# Fitting a nanobody to a Streptomyces immunity protein

The binder covers a patch of helices and loops on its target, a contact-dependent growth inhibition system immunity protein from Streptomyces. One loop presents neighbouring phenylalanine and tyrosine rings, while a nearby helix offers arginines and small polar side chains.

Target sequence: MRVPLGELSAADLRTLLSRQVALPYVLPFAVRLLIEEPLLDACFYEGDLLLAAVNAPASAWALLPEPGARLRAVITTLPEAMVAGLTRGAAEDLARFVARPEMLR

Starting nanobody (VHH): QVQLVETGGGLVQAGGSLRLSCAASGNTLNNYVVGWFRQAPGKQRELVAAIKIDGRTNYADSVKGRFTISRDNTKGSVYLQMNSLKPEDTAVYYCAAHDMRYGSPEGDYWGRGTQVTVSS

A model of the two together, with the target as the first chain:
Amino acid sequence: MRVPLGELSAADLRTLLSRQVALPYVLPFAVRLLIEEPLLDACFYEGDLLLAAVNAPASAWALLPEPGARLRAVITTLPEAMVAGLTRGAAEDLARFVARPEMLR
Amino acid sequence: QVQLVETGGGLVQAGGSLRLSCAASGNTLNNYVVGWFRQAPGKQRELVAAIKIDGRTNYADSVKGRFTISRDNTKGSVYLQMNSLKPEDTAVYYCAAHDMRYGSPEGDYWGRGTQVTVSS
Repeated sequence: MRVPLGELSAADLRTLLSRQVALPYVLPFAVRLLIEEPLLDACFYEGDLLLAAVNAPASAWALLPEPGARLRAVITTLPEAMVAGLTRGAAEDLARFVARPEMLR
Repeated sequence: QVQLVETGGGLVQAGGSLRLSCAASGNTLNNYVVGWFRQAPGKQRELVAAIKIDGRTNYADSVKGRFTISRDNTKGSVYLQMNSLKPEDTAVYYCAAHDMRYGSPEGDYWGRGTQVTVSS
């Protein structure tokens, strides 16, 4: 194997997320990159890794409460103007992810 | 919805060239960001090259100077010119396109791939 999972590039992670492969193992690595560069251009456009991660199924994120909480914290600090510059619907996707409560009942 | 078709794969000797083509069945790629990816057996699918709608490109380090991605807006197609091929370039090559109206994975489309085999 030429690339261990711990050495996956941002492009590799975005590709795996797009194909929905091994999501519980991929998402923590994506979160680590997104904490440092939330709007990085992994393959196609600025913010493409972020949007791929937040659009992962809720069932995958349910296995990952701590990485999910870290990503929500990063998203809530993003300026709305930077979010408005992303793909159409990006603000709705991010808002939906942030609104997903973990401790409310 | 969008069905991508790759052509141009085959068997070639090391040092040779191939040109891969990607087209959308019944549609055009002019308004998509397009990338070529490759996957060798037992390895992860990796980005090779991408071209944005405005023509900006990016390449994997392993192919810089040897591969060129381009688009033909008249035909609505995207190409990967592969020169100075090495046995390490042997893989299935996939075209992928992203519709900027949507996020991933909803706006992502993948082709079925074309085999490229480079013999020493």

All structures and binding outcomes here are computed, not measured. Numbering runs sequentially along each chain, not by antibody convention. Residues belong to the binder unless marked as the target's, and CDR1 to CDR3 are its variable loops. Each step is compared with the working design, the best so far.

## Step 1

Problem: What follows from isoleucine in place of Val33 and lysine in place of Met100?

Solution: Computed binding drops sharply, and both are discarded. Val33 in CDR1 rests against target Phe44, and Met100 in CDR3 against target Tyr45 and Thr87. Added bulk or charge may spoil this packing, but the variant cannot be placed reliably.

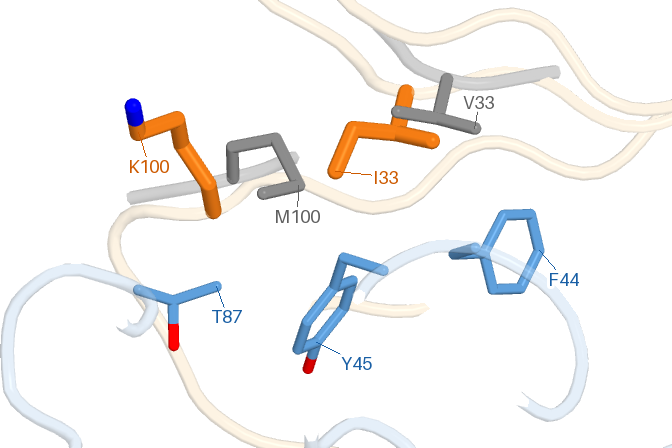
The mutations to Lys100 and Ile33 near target Phe44, Tyr45 and Thr87, with old side chains gray, new ones orange and target residues blue. Dashes in these pictures mark polar contacts in a single prediction; the description keeps to bonds found in a majority of the models.

## Step 2

Problem: How does CDR3 fare with leucine in place of His98, lysine in place of Met100, tyrosine in place of Ser104 and valine in place of Pro105?

Solution: The set is predicted to be very harmful and is dropped. The original residues contact target Phe44, Tyr45, Thr87, Ala52, Asn55 and Ser18. No dependable complex emerges, and no single mutation can be blamed.

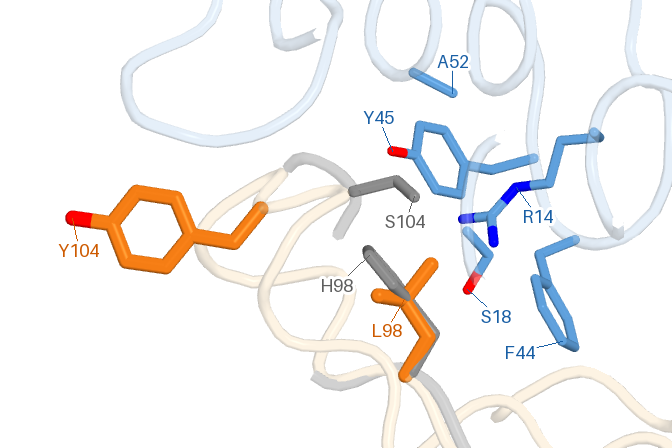
The mutations to Tyr104 and Leu98, overlaid on the earlier pose, near target Phe44, Tyr45 and Ala52.

## Step 3

Problem: What does valine in place of Gly103 do?

Solution: It is predicted to be neutral, so glycine stays. Glycine only grazes target Tyr45 and Asn55. Valine reaches target Leu51 and Gly89, and Ser104 gains hydrogen bonds to target Tyr45. These added contacts leave the unchanged outcome unexplained.

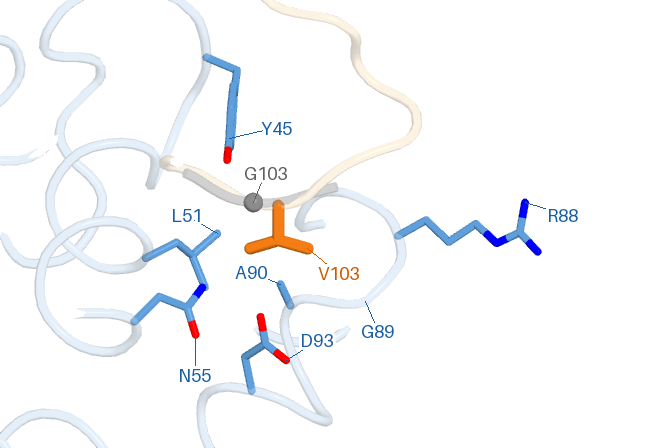
Valine in place of Gly103, near target Tyr45, Leu51 and Gly89.

## Step 4

Problem: What about leucine in place of Val33, arginine in place of Ala50, phenylalanine in place of Gly103 and glutamine in place of Asp108?

Solution: Computed binding goes far down, and none is kept. Three positions grow, including CDR2's Ala50 beside target Cys43, while glutamine lacks the charge for Asp108's salt bridge to target Arg14. Either could matter, but the new geometry is uncertain.

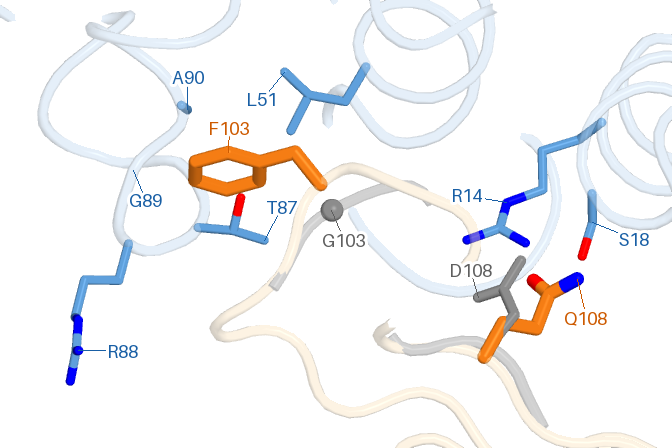
The mutations to Phe103 and Gln108, overlaid on the earlier pose, near target Arg14, Ser18 and Leu51.

## Step 5

Problem: What comes of threonine in place of Gly35 in CDR1?

Solution: Computed binding goes up, and Thr35 joins the working design. Glycine hardly reaches target Phe44, whereas threonine lies against it and hydrogen-bonds to the backbone of target Cys43. Nearby, Ala96 gains contact with target Phe44 as framework Phe37 loses it. Threonine probably fills a small gap while satisfying a polar backbone group.

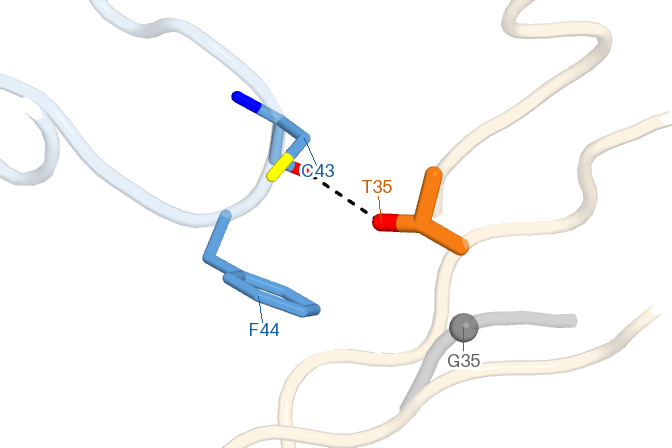
Threonine in place of Gly35, near target Cys43 and Phe44.

## Step 6

Problem: What happens with isoleucine in place of Thr35 and glutamate in place of Pro105?

Solution: The pair is predicted to be strongly deleterious and is set aside. No trustworthy pose results, but isoleucine lacks threonine's hydrogen-bonding hydroxyl, and glutamate brings charge where proline meets target Ser18 and Ala52.

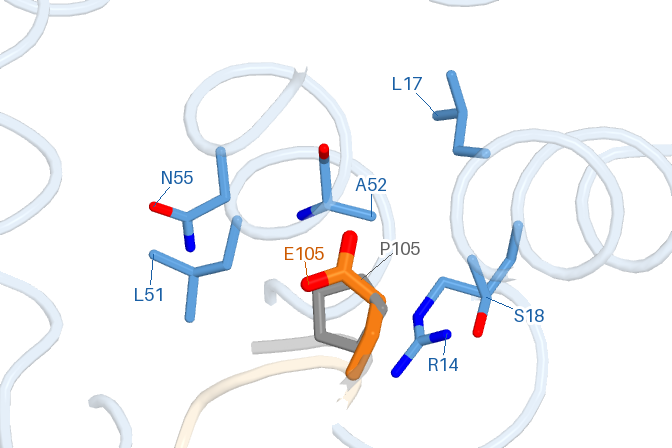
Glutamate in place of Pro105, near target Ser18, Ala52 and Asn55.

## Step 7

Problem: How do arginine in place of Thr35, isoleucine in place of Ala97, tyrosine in place of His98 and isoleucine in place of Asp108 fare?

Solution: Computed binding falls steeply, so the working design stands. Three larger side chains may crowd target Phe44, and isoleucine cannot reproduce Asp108's bonds to target Arg14 and Ser18. The model is too uncertain to confirm either cause.

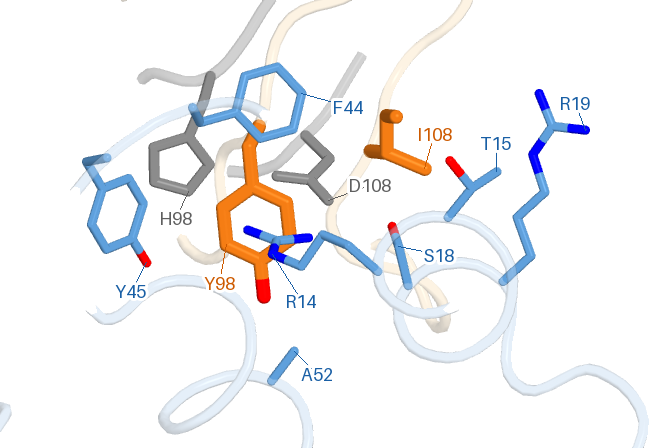
The mutations to Tyr98 and Ile108, overlaid on the earlier pose, near target Arg14, Phe44 and Tyr45.

## Step 8

Problem: What follows from leucine in place of Ala97, serine in place of Tyr102, glutamate in place of Gly103 and tyrosine in place of Asp108?

Solution: These CDR3 mutations are predicted to be very harmful and are discarded. Ala97 and Tyr102 only brush the target, while Gly103's backbone bonds to target Tyr45. Losing Asp108's salt bridge is a plausible cause, though the new contacts are unresolved.

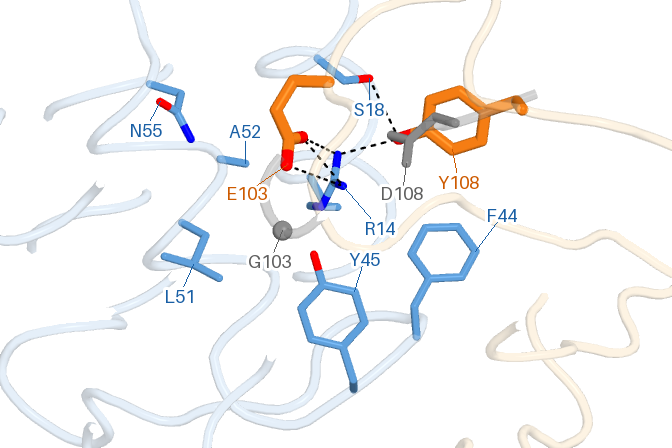
The mutations to Tyr108 and Glu103, near target Arg14, Ser18 and Tyr45.

## Step 9

Problem: What does isoleucine in place of Gly103 do?

Solution: Computed binding goes down, and glycine remains. Isoleucine touches target Gly89, but the backbone hydrogen bond to target Tyr45 disappears, as do contacts from Ser104 to target Asn55 and Leu47 to target Cys43. A side chain longer than valine may shift the loop.

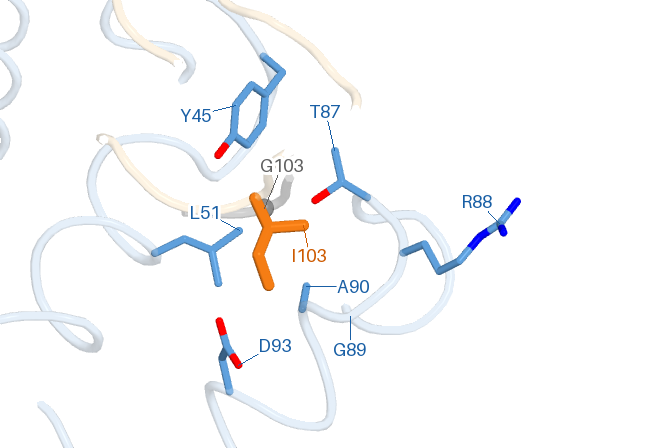
Isoleucine in place of Gly103, near target Tyr45, Leu51 and Gly89.

## Step 10

Problem: What about lysine in place of Met100 alone?

Solution: It is predicted to be highly deleterious, so methionine stays. The variant has no reliable pose, but a charged tip probably suits target Tyr45's surroundings less than nonpolar methionine does. This mutation could suffice to explain steps 1 and 2.

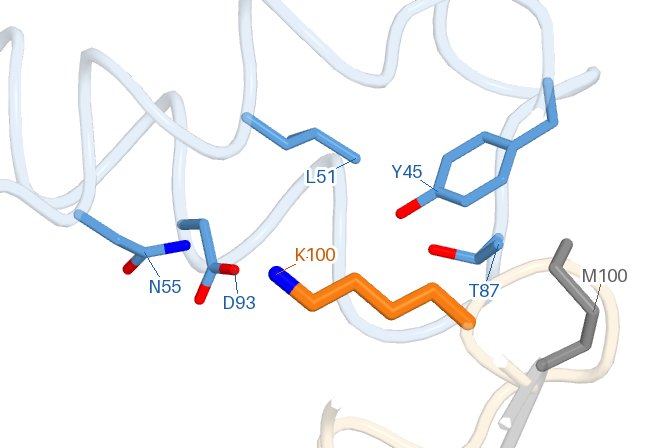
Lysine in place of Met100, near target Tyr45 and Thr87.

## Step 11

Problem: How does tyrosine in place of Thr35 fare?

Solution: Computed binding plunges, and threonine is retained. The ring is probably too large for the space beside target Cys43 and Phe44, although no credible complex is available to show a clash.

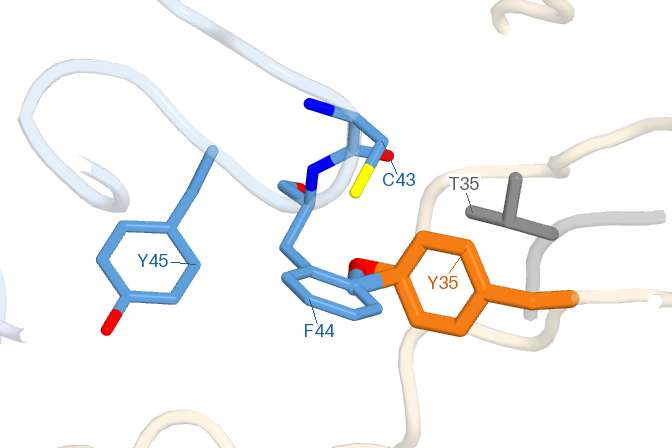
Tyrosine in place of Thr35, near target Cys43, Phe44 and Tyr45.

## Step 12

Problem: What happens with serine in place of Val33, asparagine in place of Arg101, alanine in place of Ser104 and serine in place of Glu106?

Solution: The set is predicted to be beneficial, and all four carry forward. Ser33 still contacts target Phe44 and takes over the hydrogen bond to its backbone from Lys52, which now leans on that residue. Where Ser104 touches target Asn55, Ala104 nestles against target Asp48, Leu51 and Ala52, its backbone bonding to target Tyr45 and Asn55. Asn101 merely skims target Arg88, and position 106 still has no lasting contact. Ser33 and Ala104 seem the likeliest contributors, but neither is tested alone.

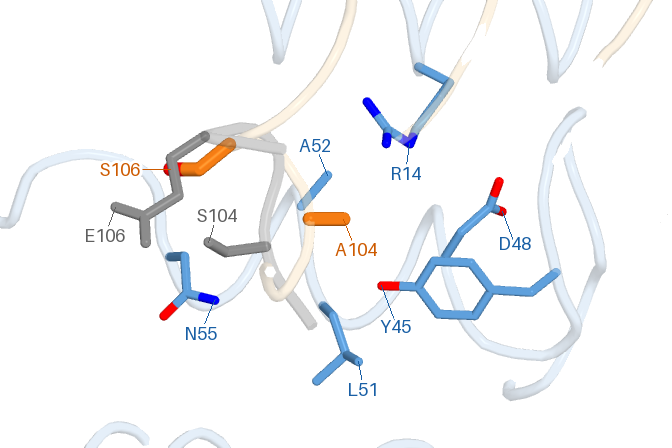
The mutations to Ala104 and Ser106, with target Tyr45, Asp48, Leu51, Ala52 and Asn55.

## Step 13

Problem: What comes of tyrosine in place of Lys52 and asparagine in place of Pro105?

Solution: Computed binding goes down greatly, and neither is adopted. Tyrosine cannot keep CDR2's salt bridge to target Asp41, and asparagine may loosen the loop beside target Ser18, Ala52 and Asn55. The resulting arrangement is uncertain.

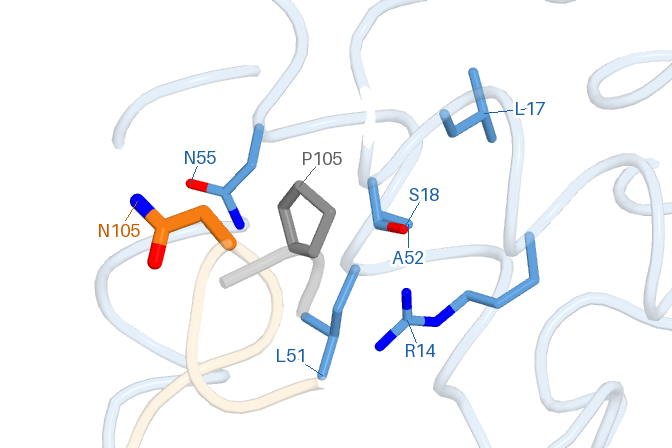
Asparagine in place of Pro105, near target Ser18, Ala52 and Asn55.

## Step 14

Problem: What about isoleucine in place of Lys52, leucine in place of His98, valine in place of Ala104 and phenylalanine in place of Pro105?

Solution: The combination is predicted to be severely harmful and is dropped. It removes polar partners for target Asp41 and Arg14 and adds bulk near target Ala52. Without a convincing pose, these remain possible causes only.

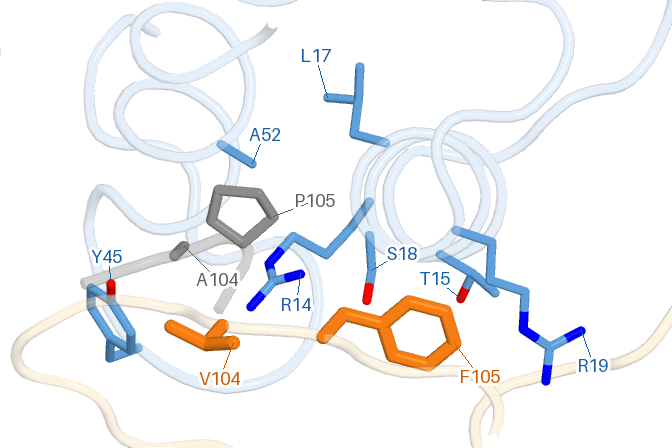
The mutations to Val104 and Phe105, overlaid on the earlier pose, near target Ser18, Tyr45 and Ala52.

## Step 15

Problem: What does glycine in place of Asp108 do?

Solution: Computed binding falls sharply, so aspartate stays. Glycine can neither pair with target Arg14 nor offer a side-chain hydrogen bond to target Ser18. Those losses, perhaps with added flexibility, may explain why no dependable complex emerges.

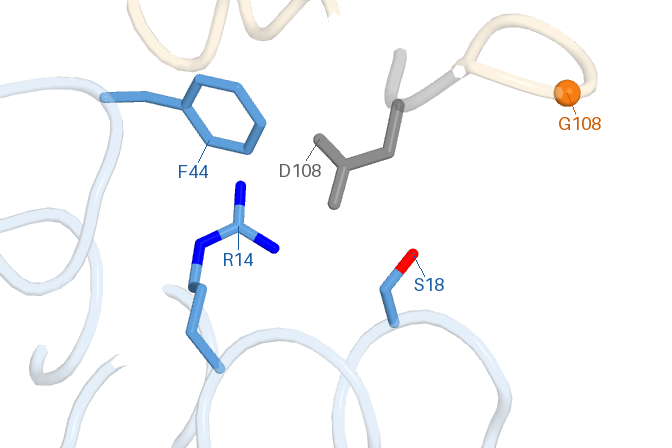
Glycine in place of Asp108, overlaid on the earlier pose, near target Arg14, Ser18 and Phe44.

## Step 16

Problem: How do valine in place of His98, valine in place of Gly103, tryptophan in place of Ala104 and glutamate in place of Pro105 fare?

Solution: They are predicted to be deleterious together and are not kept. Val98 touches target Phe44 but loses histidine's contacts with target Arg14 and Tyr45. Val103 meets target Tyr45 and Thr87, Trp104 moves to target Arg88 and Gly89, and Glu105 finds no steady partner. The loop appears to leave the helix bearing target Ala52 and Asn55.

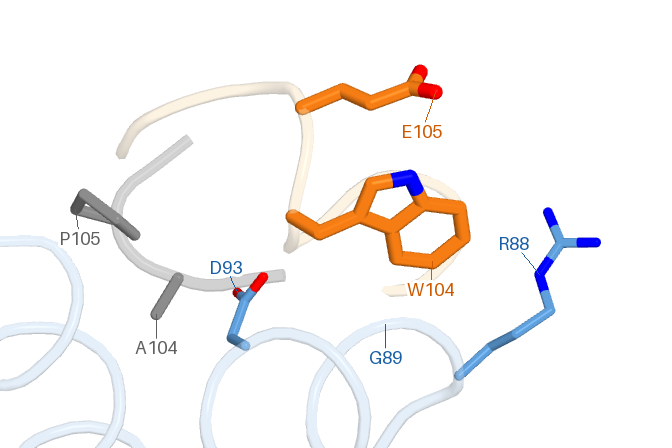
The mutations to Trp104 and Glu105, with the old binder overlaid on the new pose, and target Arg88, Gly89 and Asp93.

## Step 17

Problem: What follows from tyrosine in place of Ala96?

Solution: Computed binding goes far down, and alanine remains. Its methyl group, at the base of CDR3, sits against target Phe44. A ring probably cannot fit there, though the variant's placement is unresolved.

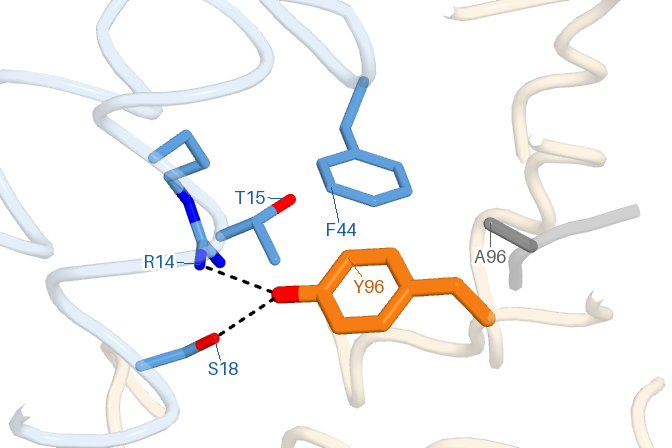
Tyrosine in place of Ala96, near target Arg14, Thr15 and Phe44.

## Step 18

Problem: What happens with valine in place of Gly103 and serine in place of Gly107?

Solution: The pair is predicted to be helpful and enters the working design. Gly103 scarcely meets target Tyr45, whereas Val103 hydrogen-bonds to it through its own backbone and fits against target Leu51, Gly89 and Ala90. Pro105 gains a backbone bond to target Ser18, while Ala104 loses its bond to target Tyr45. Ser107 makes no steady contact but may restrain the loop. Since valine alone is predicted to be neutral in step 3, the gain may depend on Ser107 or on the mutations adopted since.

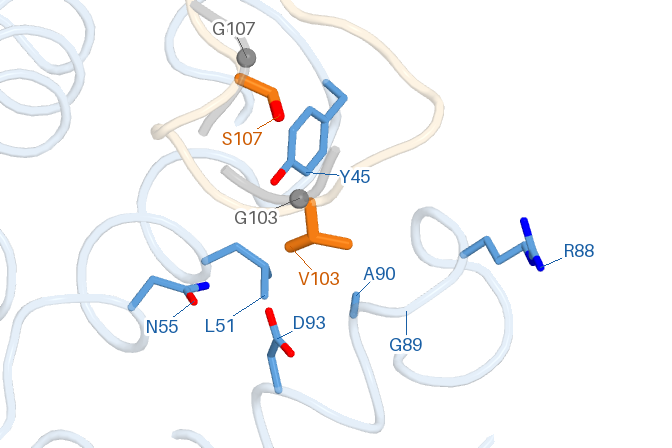
The mutations to Val103 and Ser107, with target Tyr45, Leu51, Gly89 and Ala90.

## What this target wants

The best design is that of step 18, which also carries the mutations of steps 5 and 12. Its computed binding is far above the starting nanobody's, and its interface is modelled with confidence.

Final sequence: QVQLVETGGGLVQAGGSLRLSCAASGNTLNNYSVTWFRQAPGKQRELVAAIKIDGRTNYADSVKGRFTISRDNTKGSVYLQMNSLKPEDTAVYYCAAHDMNYVAPSSDYWGRGTQVTVSS

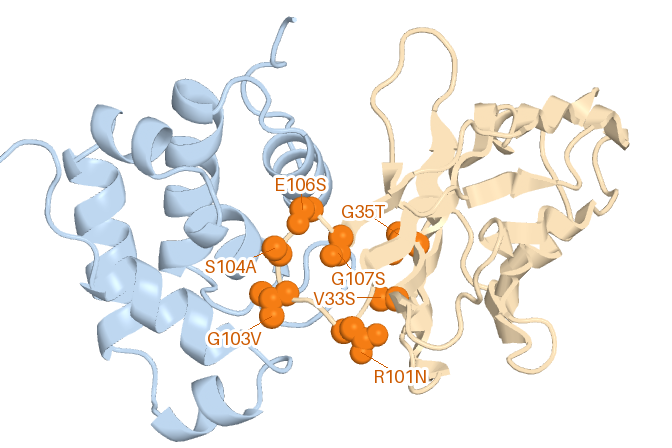
The final complex, with the target pale blue, the binder pale orange and side chains that differ from the start as orange spheres.

The predictions favor a close fit around target Phe44 and Tyr45: small hydroxyl side chains at 33 and 35 to bond with the target backbone, alanine at 96, histidine at 98 and nonpolar methionine at 100. They also favor keeping Lys52 opposite target Asp41 and Asp108 opposite target Arg14. Compact valine, alanine and proline suit positions 103 to 105, with valine's predicted benefit seen only alongside Ser107 and the earlier mutations.

They argue against large rings at 35 or 96, lysine at 100, isoleucine at 103 and removing the carboxylate at 108. Replacing Lys52, His98 or Pro105, or putting bulk at 104, also looks unfavorable, though that evidence comes only from combined mutations.